Biochemist: What is the target, and where does the binder sit?

Structural biologist: It is a DUF6917 domain-containing protein from unclassified Candidatus Bathyarchaeota, possibly just one domain. The site is a largely hydrophobic patch of strands, bordered by loops and charged residues. All structures and outcomes here are computational estimates, with nothing measured.

Biochemist: The target sequence is: MSKSPYDTTKITPSLYGNRSPVEGKVVAILHVSFKDRGLKLIDTKSRAVLRHEIHEIMITDEKKAAPGGGADRVAAVAFFEITRGGLIVTGDAVTAAGHKIGDLVGYDENHMPNHLGIILYAPTLDEPTLAVGDKIAFRRPN

The starting design, a 78-residue minibinder, is: SRLTPEEAREALLALLKRKGGPDADYAMLMVDRHFDQIEREATSPAEAEERIRAAFRILRSRFGNDPEFQRDLDRLEQ

Predicted starting complex, target first:
């Protein structure tokens, strides 16, 4: 009989390294900025996302943005489809076409089911250059 | 026959205008920009069709809790 493939009582780099990044691809680019978006970020720090779900990426330059907080200055960047599912977590570094576009700081759930607003922090609202088909990745920080 | 990009843009904007409200207004902005990009960037009829289908998938995703709107989208895409 096989046991669970993982012994959770051991702390090893291989257990941590078995968690592949969540990935997606850009399906539409928006490029719209708001001064008074009035986003309210849900209290939860993580969300499970499944392959083929479509979600939104938004960026704020407000350092106060966090779970349970809000954001008013927001750039709506893109819609993307999940290509490799998993758990995304606040603090994840998010890249587009291999370039970091921000750090995940929270979620907007006004469009359930299965459609998240994913809010990133970046030091400026200068939107990254994106194209349809670009790879999105969520990675735990170093 | 399938909708042209211009036909799809107009039909989707009309559905969103009838739906109304801030979420529909935001989606109209998305549709407008997305179809501008199709017009400027698509290199083949097949790419344009793929991007039109992406717009329908996005709207189905964003308005998943609105069955009347979902039926309207289904009618358009047939």
């Amino acid at each position: 009989m096989s046991k669970s493939p993982y012994d959770t009582t051991k702390i090893t780099p291989s257990l941590y390294g078995n968690r592949s990044p969540v990935e997606g691809k850009v399906v539409a680019i928006l490029h719209v900025s708001f001064k008074d978006r009035g986003l309210k970020l849900i209290d939860t720090k993580s969300r499970a996302v499944l392959r083929h779900e479509i979600h939104e990426i938004m960026i704020t330059d407000e350092k106060k943005a966090a779970p349970g907080g809000g954001a008013d200055r927001v750039a709506a960047v893109a819609f993307f489809e999940i290509t490799r599912g998993g758990l995304i977590v606040t603090g994840d570094a998010v890249t587009a076409a291999g370039h970091k576009i921000g750090d995940l700081v929270g979620y907007d759930e006004n469009h359930m089911p299965n459609h998240l607003g994913i809010i990133l922090y970046a030091p400026t609202l200068d939107e990254p250059t994106l194209a349809v088909g670009d790879k999105i990745a969520f990675r735990r920080p170093n | 026959s399938r909708l042209t990009p211009e036909e799809a843009r107009e039909a989707l904007l009309a559905l969103l205008k009838r739906k109304g409200g801030p979420d529909a207004d935001y989606a109209m902005l998305m549709v407008d920009r997305h179809f501008d990009q199709i017009e400027r960037e698509a290199t083949s009829p097949a790419e344009a069709e793929e991007r039109i289908r992406a717009a329908f998938r996005i709207l189905r995703s964003r308005f998943g809790n609105d069955p009347e709107f979902q039926r309207d989208l289904d009618r358009l895409e047939q």

Which parts meet?

Structural biologist: Binder helix 2 lies along target A28, L30, V32 and F34. Helix 3 covers target V27, I54 and F79, reaching toward H111 and H115. Each design is compared with the baseline, the best so far.

Biochemist: What does R to F at position 51 do?

Structural biologist: It underperforms badly in silico. Binder R51, in helix 3, touches target V132, but with phenylalanine no reliable complex is predicted. An aromatic ring may be unwelcome at this peripheral spot.

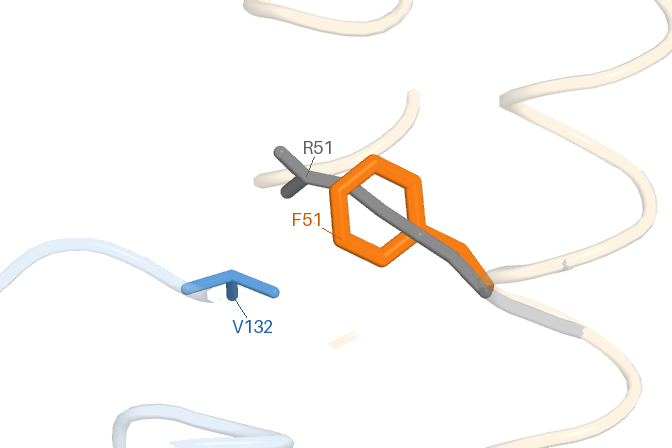
R to F at position 51 near target V132, overlaid on the earlier pose, with the old side chain gray, the new orange and target residues blue. Throughout, dashed lines are the polar contacts of just the one model drawn; a bond that most other predictions lack is treated as absent in the text.

Biochemist: And R to Y at position 33?

Structural biologist: That also underperforms by a wide margin. In helix 2, R33 lies against target L30 and V32 and hydrogen-bonds to the L30 backbone. The tyrosine design cannot be placed reliably; perhaps a rigid ring cannot follow arginine's path.

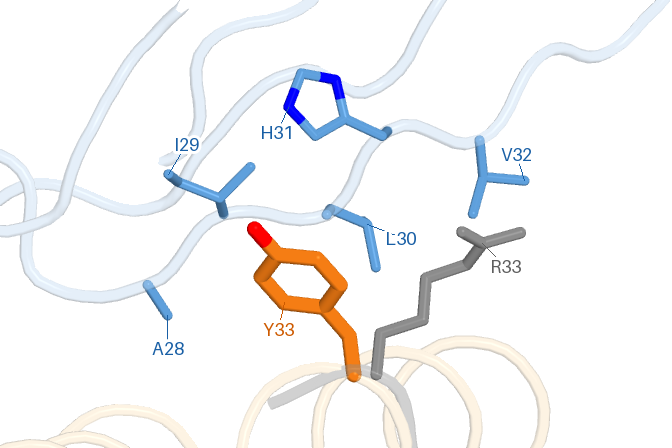
R to Y at position 33, overlaid on the earlier pose, with target A28 through V32.

Biochemist: What about R to L at position 33 with S to Y at position 61?

Structural biologist: The pair falls far below the baseline, again with an uncertain binding mode. Leucine cannot make R33's hydrogen bond, and tyrosine replaces a small helix 3 serine bonded to target H115 and the I54 backbone. Either mutation could be responsible.

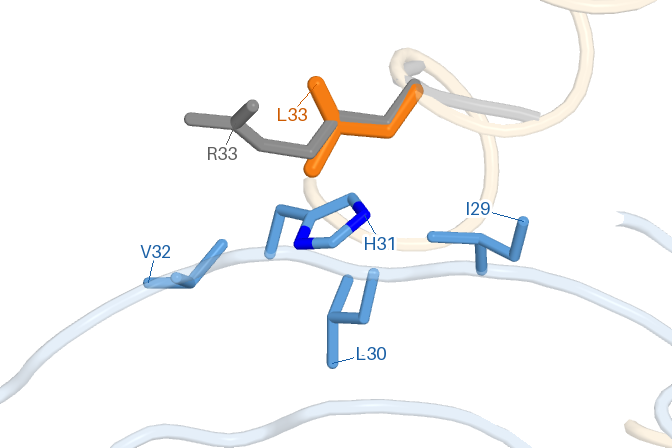
R to L at position 33, overlaid on the earlier pose, with target I29 through V32.

Biochemist: Suppose we combine R to Y at position 57 and I to M at position 58?

Structural biologist: This design underperforms heavily and has no dependable placement. In helix 3, R57 touches target I54 and forms a salt bridge with E81, while I58 nestles against V27, I54 and F79. Losing the charge or the branched shape might each matter.

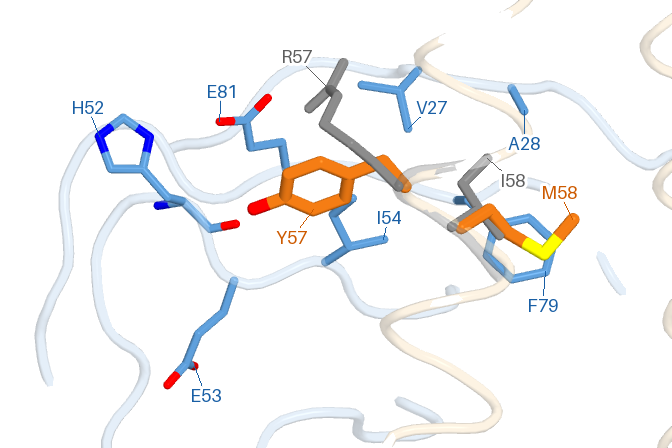
R to Y at position 57 and I to M at position 58, overlaid on the earlier pose, with target V27, I54, F79 and E81.

Biochemist: How does Y to Q at position 26 fare?

Structural biologist: It underperforms severely. Binder Y26, in helix 2, rests against target L30, F34 and A76 and hydrogen-bonds to E56. The glutamine complex is too uncertain to read, but a polar amide presumably cannot replace the ring's hydrophobic surface.

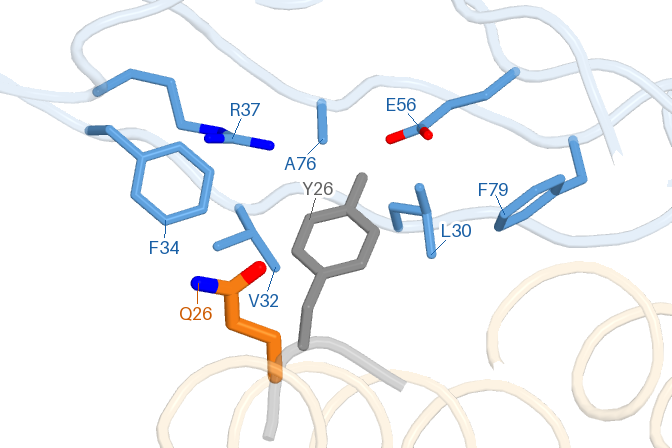
Y to Q at position 26, with target L30, F34, E56 and A76.

Biochemist: And R to M at position 62?

Structural biologist: It outperforms greatly in silico and becomes the baseline. R62, in helix 3, has a salt bridge to target E56 and contacts H111 and H115, but sits near the like-charged R37. Methionine keeps H115 and reaches F79, while binder Y26 settles against E56. Relieving repulsion and adding hydrophobic contact probably outweigh the lost salt bridge.

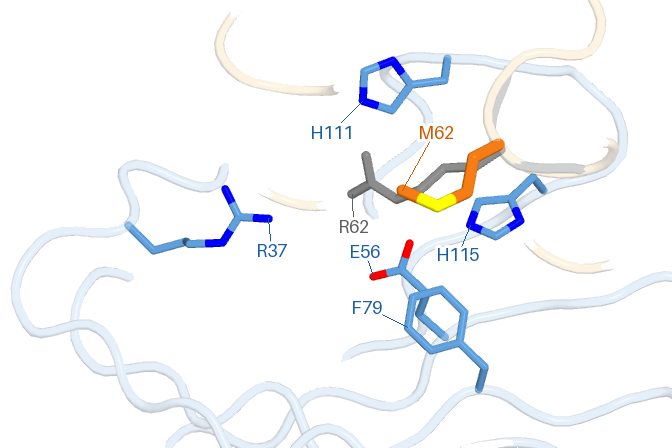
R to M at position 62, with target R37, E56, F79, H111 and H115.

Biochemist: What happens with S to Y at position 61 plus G to M at position 64?

Structural biologist: Together they underperform. Y61 spreads over target E53, I54, N114 and H115, trading serine's hydrogen bonds for one to the N114 backbone. M64 reaches N114 from a loop position previously without steady contact. However, binder Y26 loses target L30 and R57 loses I54, so the added bulk may shift the binder.

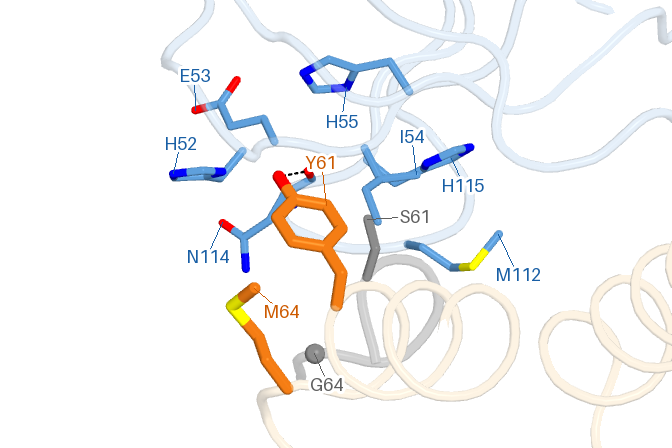
S to Y at position 61 and G to M at position 64, with target E53, I54, N114 and H115.

Biochemist: What about L to V at position 29?

Structural biologist: It matches the baseline and is not kept. Both side chains reach target V32 from helix 2, so the smaller one apparently suffices.

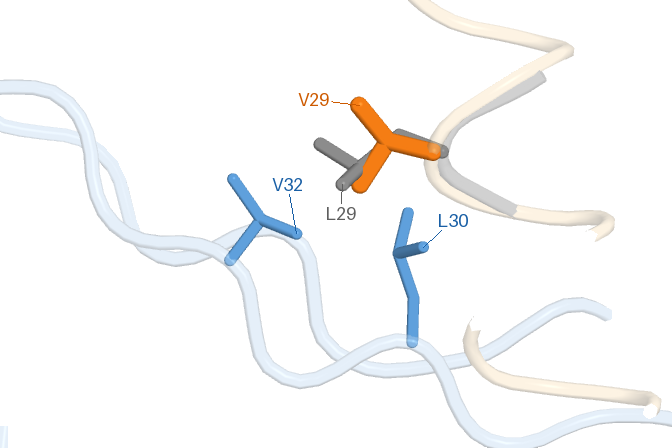
L to V at position 29, with target L30 and V32.

Biochemist: And S to L at position 61?

Structural biologist: It underperforms sharply. Leucine touches target I54 and N114 but cannot reproduce serine's hydrogen bonds. Binder M62 gains target M112, while Y26 again loses L30. Along with the tyrosine designs, this suggests that position 61 suits a small polar residue.

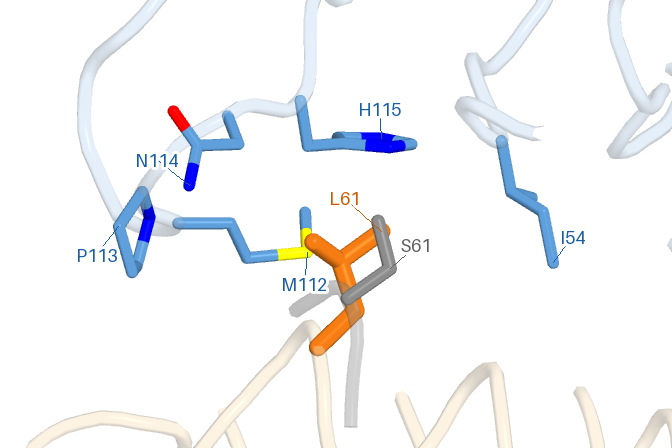
S to L at position 61, with target I54, N114 and H115.

Biochemist: How about R to K at position 51?

Structural biologist: Performance is about level, so arginine stays. Lysine has no lasting contact with target V132, making that contact look dispensable. Given the phenylalanine result, a flexible, charged side chain may be what counts.

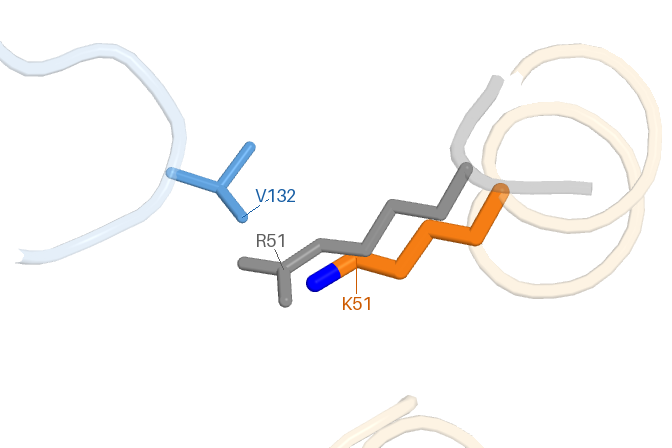
R to K at position 51, with target V132.

Biochemist: What does Y to M at position 26 give?

Structural biologist: A design that underperforms by a long way. Methionine retains target F34 but loses L30, A76 and E56, including the hydrogen bond. With glutamine also faring poorly, the position seems to need tyrosine's combination of ring and hydroxyl.

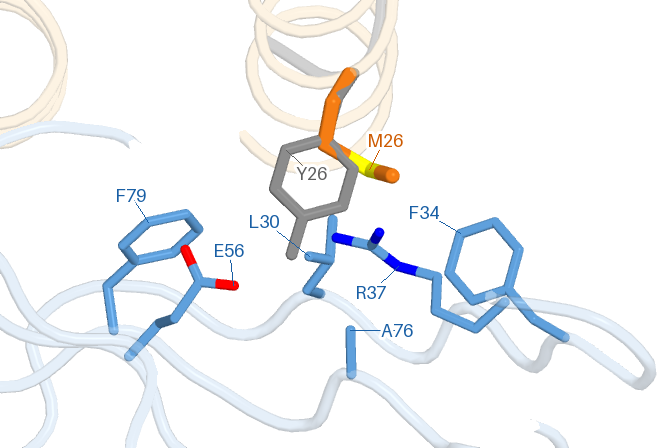
Y to M at position 26, with target L30, F34, E56 and A76.

Biochemist: And P to E at position 45?

Structural biologist: It outperforms the baseline and is carried forward. Neither residue steadily touches the target from this helix 3 position, so contacts do not explain the gain. An effect on the binder's own helix or charge is possible.

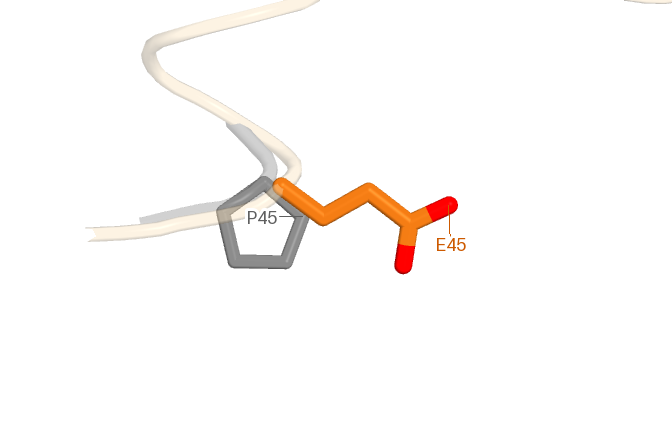
P to E at position 45, with no target residue close enough to draw.

Biochemist: What about A to G at position 27 with A to V at position 42?

Structural biologist: The pair outperforms in silico, and both join the baseline. Position 27, in helix 2, and position 42, in a loop, lack steady target contact before and after. Binder R57 gains a hydrogen bond to the target H52 backbone, hinting at subtle repositioning, but neither mutation can be credited alone.

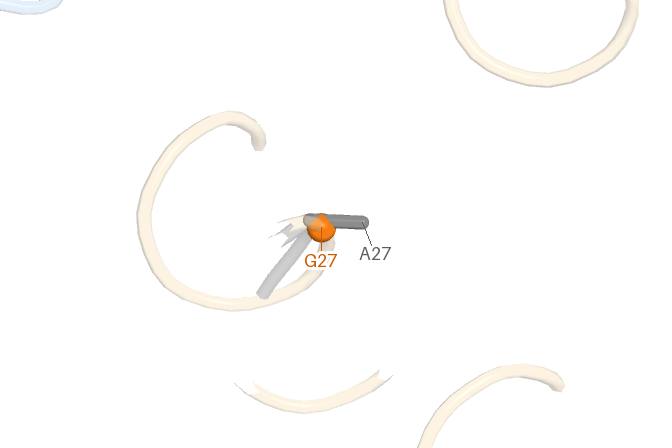
A to G at position 27, with no target residue close enough to draw.

Biochemist: And L to I at position 29 with I to S at position 58?

Structural biologist: That combination underperforms drastically. Binder I29 only grazes target V32, and S58 keeps F79 but loses V27 and I54. Binder R57 lets go of H52 and I54, and R33 of V32, although M30 and R33 gain other contacts. Uncovering the hydrophobic patch is a plausible cause, but position 29 may contribute.

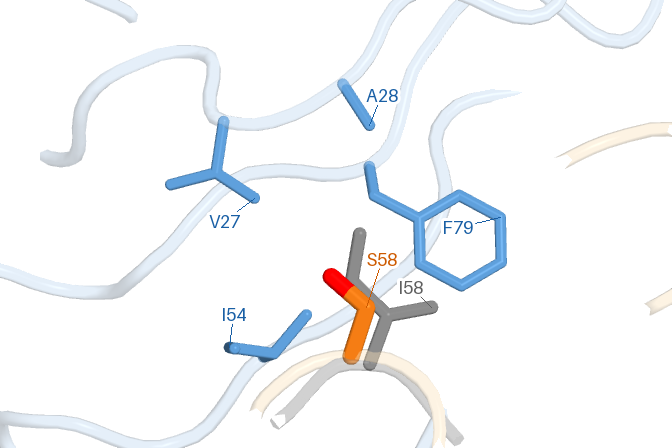
I to S at position 58, with target V27, A28, I54 and F79.

Biochemist: How does M to R at position 30 do?

Structural biologist: It underperforms markedly. Methionine touches target F79 from helix 2; arginine keeps that and adds L30 and a salt bridge to E56. Yet binder Y26 loses L30 and A76, and H34 loses A28. A charge here probably disturbs the neighbouring hydrophobic fit.

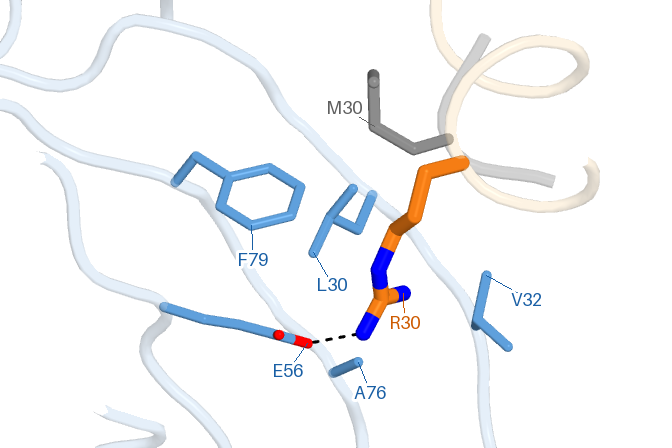
M to R at position 30, with target L30, E56 and F79.

Biochemist: What about H to L at position 34 with I to S at position 58?

Structural biologist: These land far below the baseline too. Binder L34, in helix 2, preserves histidine's contact with target A28. S58 again loses V27 and I54, and R57 and R33 shed the same contacts as before, despite gains along helix 2. The repeated pattern points toward serine, though it never appears alone.

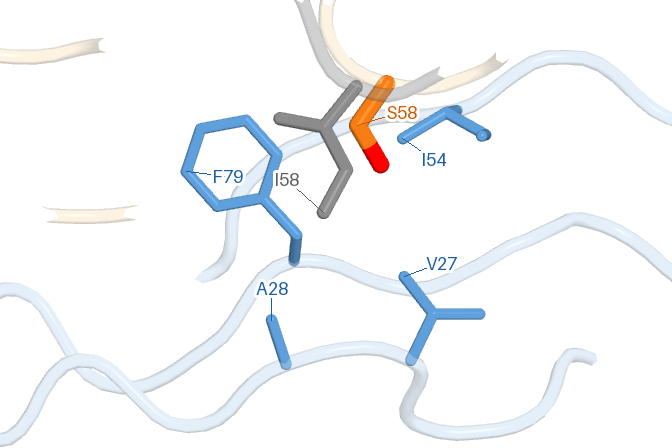
I to S at position 58, beside target V27, A28, I54 and F79.

Biochemist: And D to Y at position 23?

Structural biologist: It performs on a par with the baseline and is not adopted. Either residue touches target H111 from helix 2. Binder R33 gains a hydrogen bond to the H31 backbone, while R57 loses its bond to H52 and the M62 backbone its bond to H111. These changes may roughly cancel.

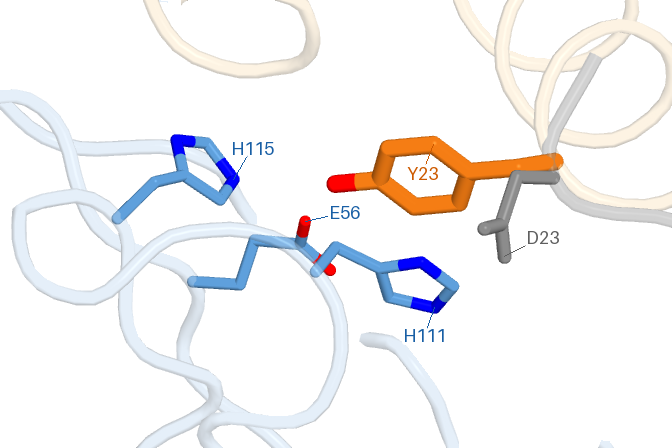
D to Y at position 23, with target E56, H111 and H115.

Biochemist: What does R to F at position 33 do?

Structural biologist: It underperforms by a large margin. Arginine spans target L30 and V32, whereas phenylalanine lies against I29, L30 and H31. Binder L29 also loses V32, and S61 fits less closely against H115. As the earlier replacements hint, arginine's long, flexible reach seems to matter.

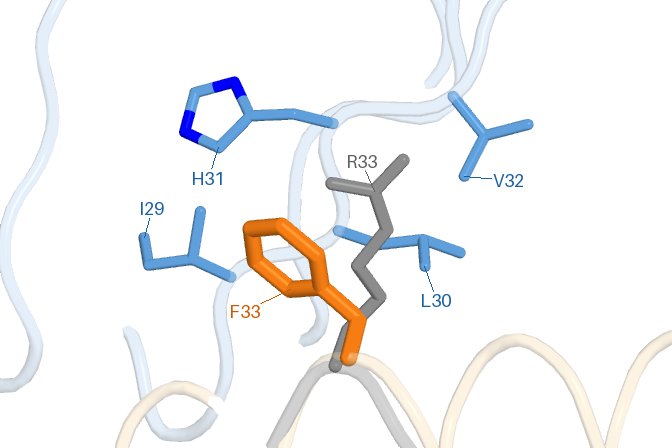
R to F at position 33, with target I29 through V32.

Biochemist: Which design is best overall?

Structural biologist: The one carrying A to G at position 27, A to V at position 42, P to E at position 45 and R to M at position 62. It far outperforms the start in silico, with a confidently predicted interface. Its sequence is: SRLTPEEAREALLALLKRKGGPDADYGMLMVDRHFDQIEREVTSEAEAEERIRAAFRILRSMFGNDPEFQRDLDRLEQ

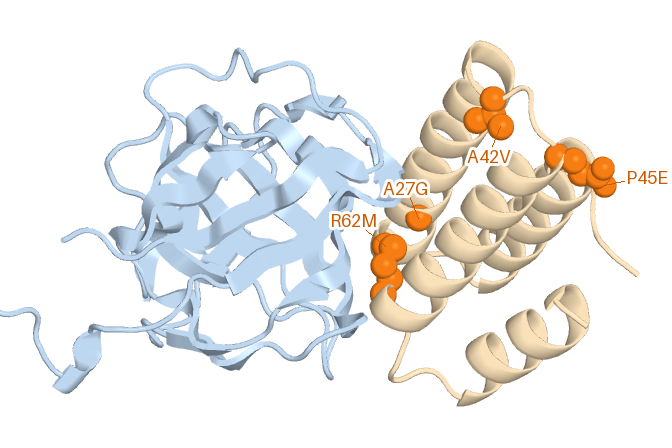
The final complex, with the target pale blue, the binder pale orange and side chains that differ from the start as orange spheres.

Biochemist: So what does this target want from a binder?

Structural biologist: The predictions favor a hydrophobic centre with well-placed polar groups around it. On helix 2, that means tyrosine at 26 for target L30, F34, A76 and E56, methionine at 30 for F79, and arginine at 33 across L30 and V32. On helix 3, they favor methionine at 62 against F79 and a small hydrogen-bonding serine at 61 beside I54 and H115. Isoleucine at 58 over V27, I54 and F79 and arginine at 57 near E81 also look worth keeping, though that evidence comes from paired mutations.

Positions 23, 29 and 51 tolerate tyrosine, valine and lysine respectively. The predictions argue against arginine at 30 or 62, aromatic rings at 33 or 51, bulk at 61 and removing the ring at 26.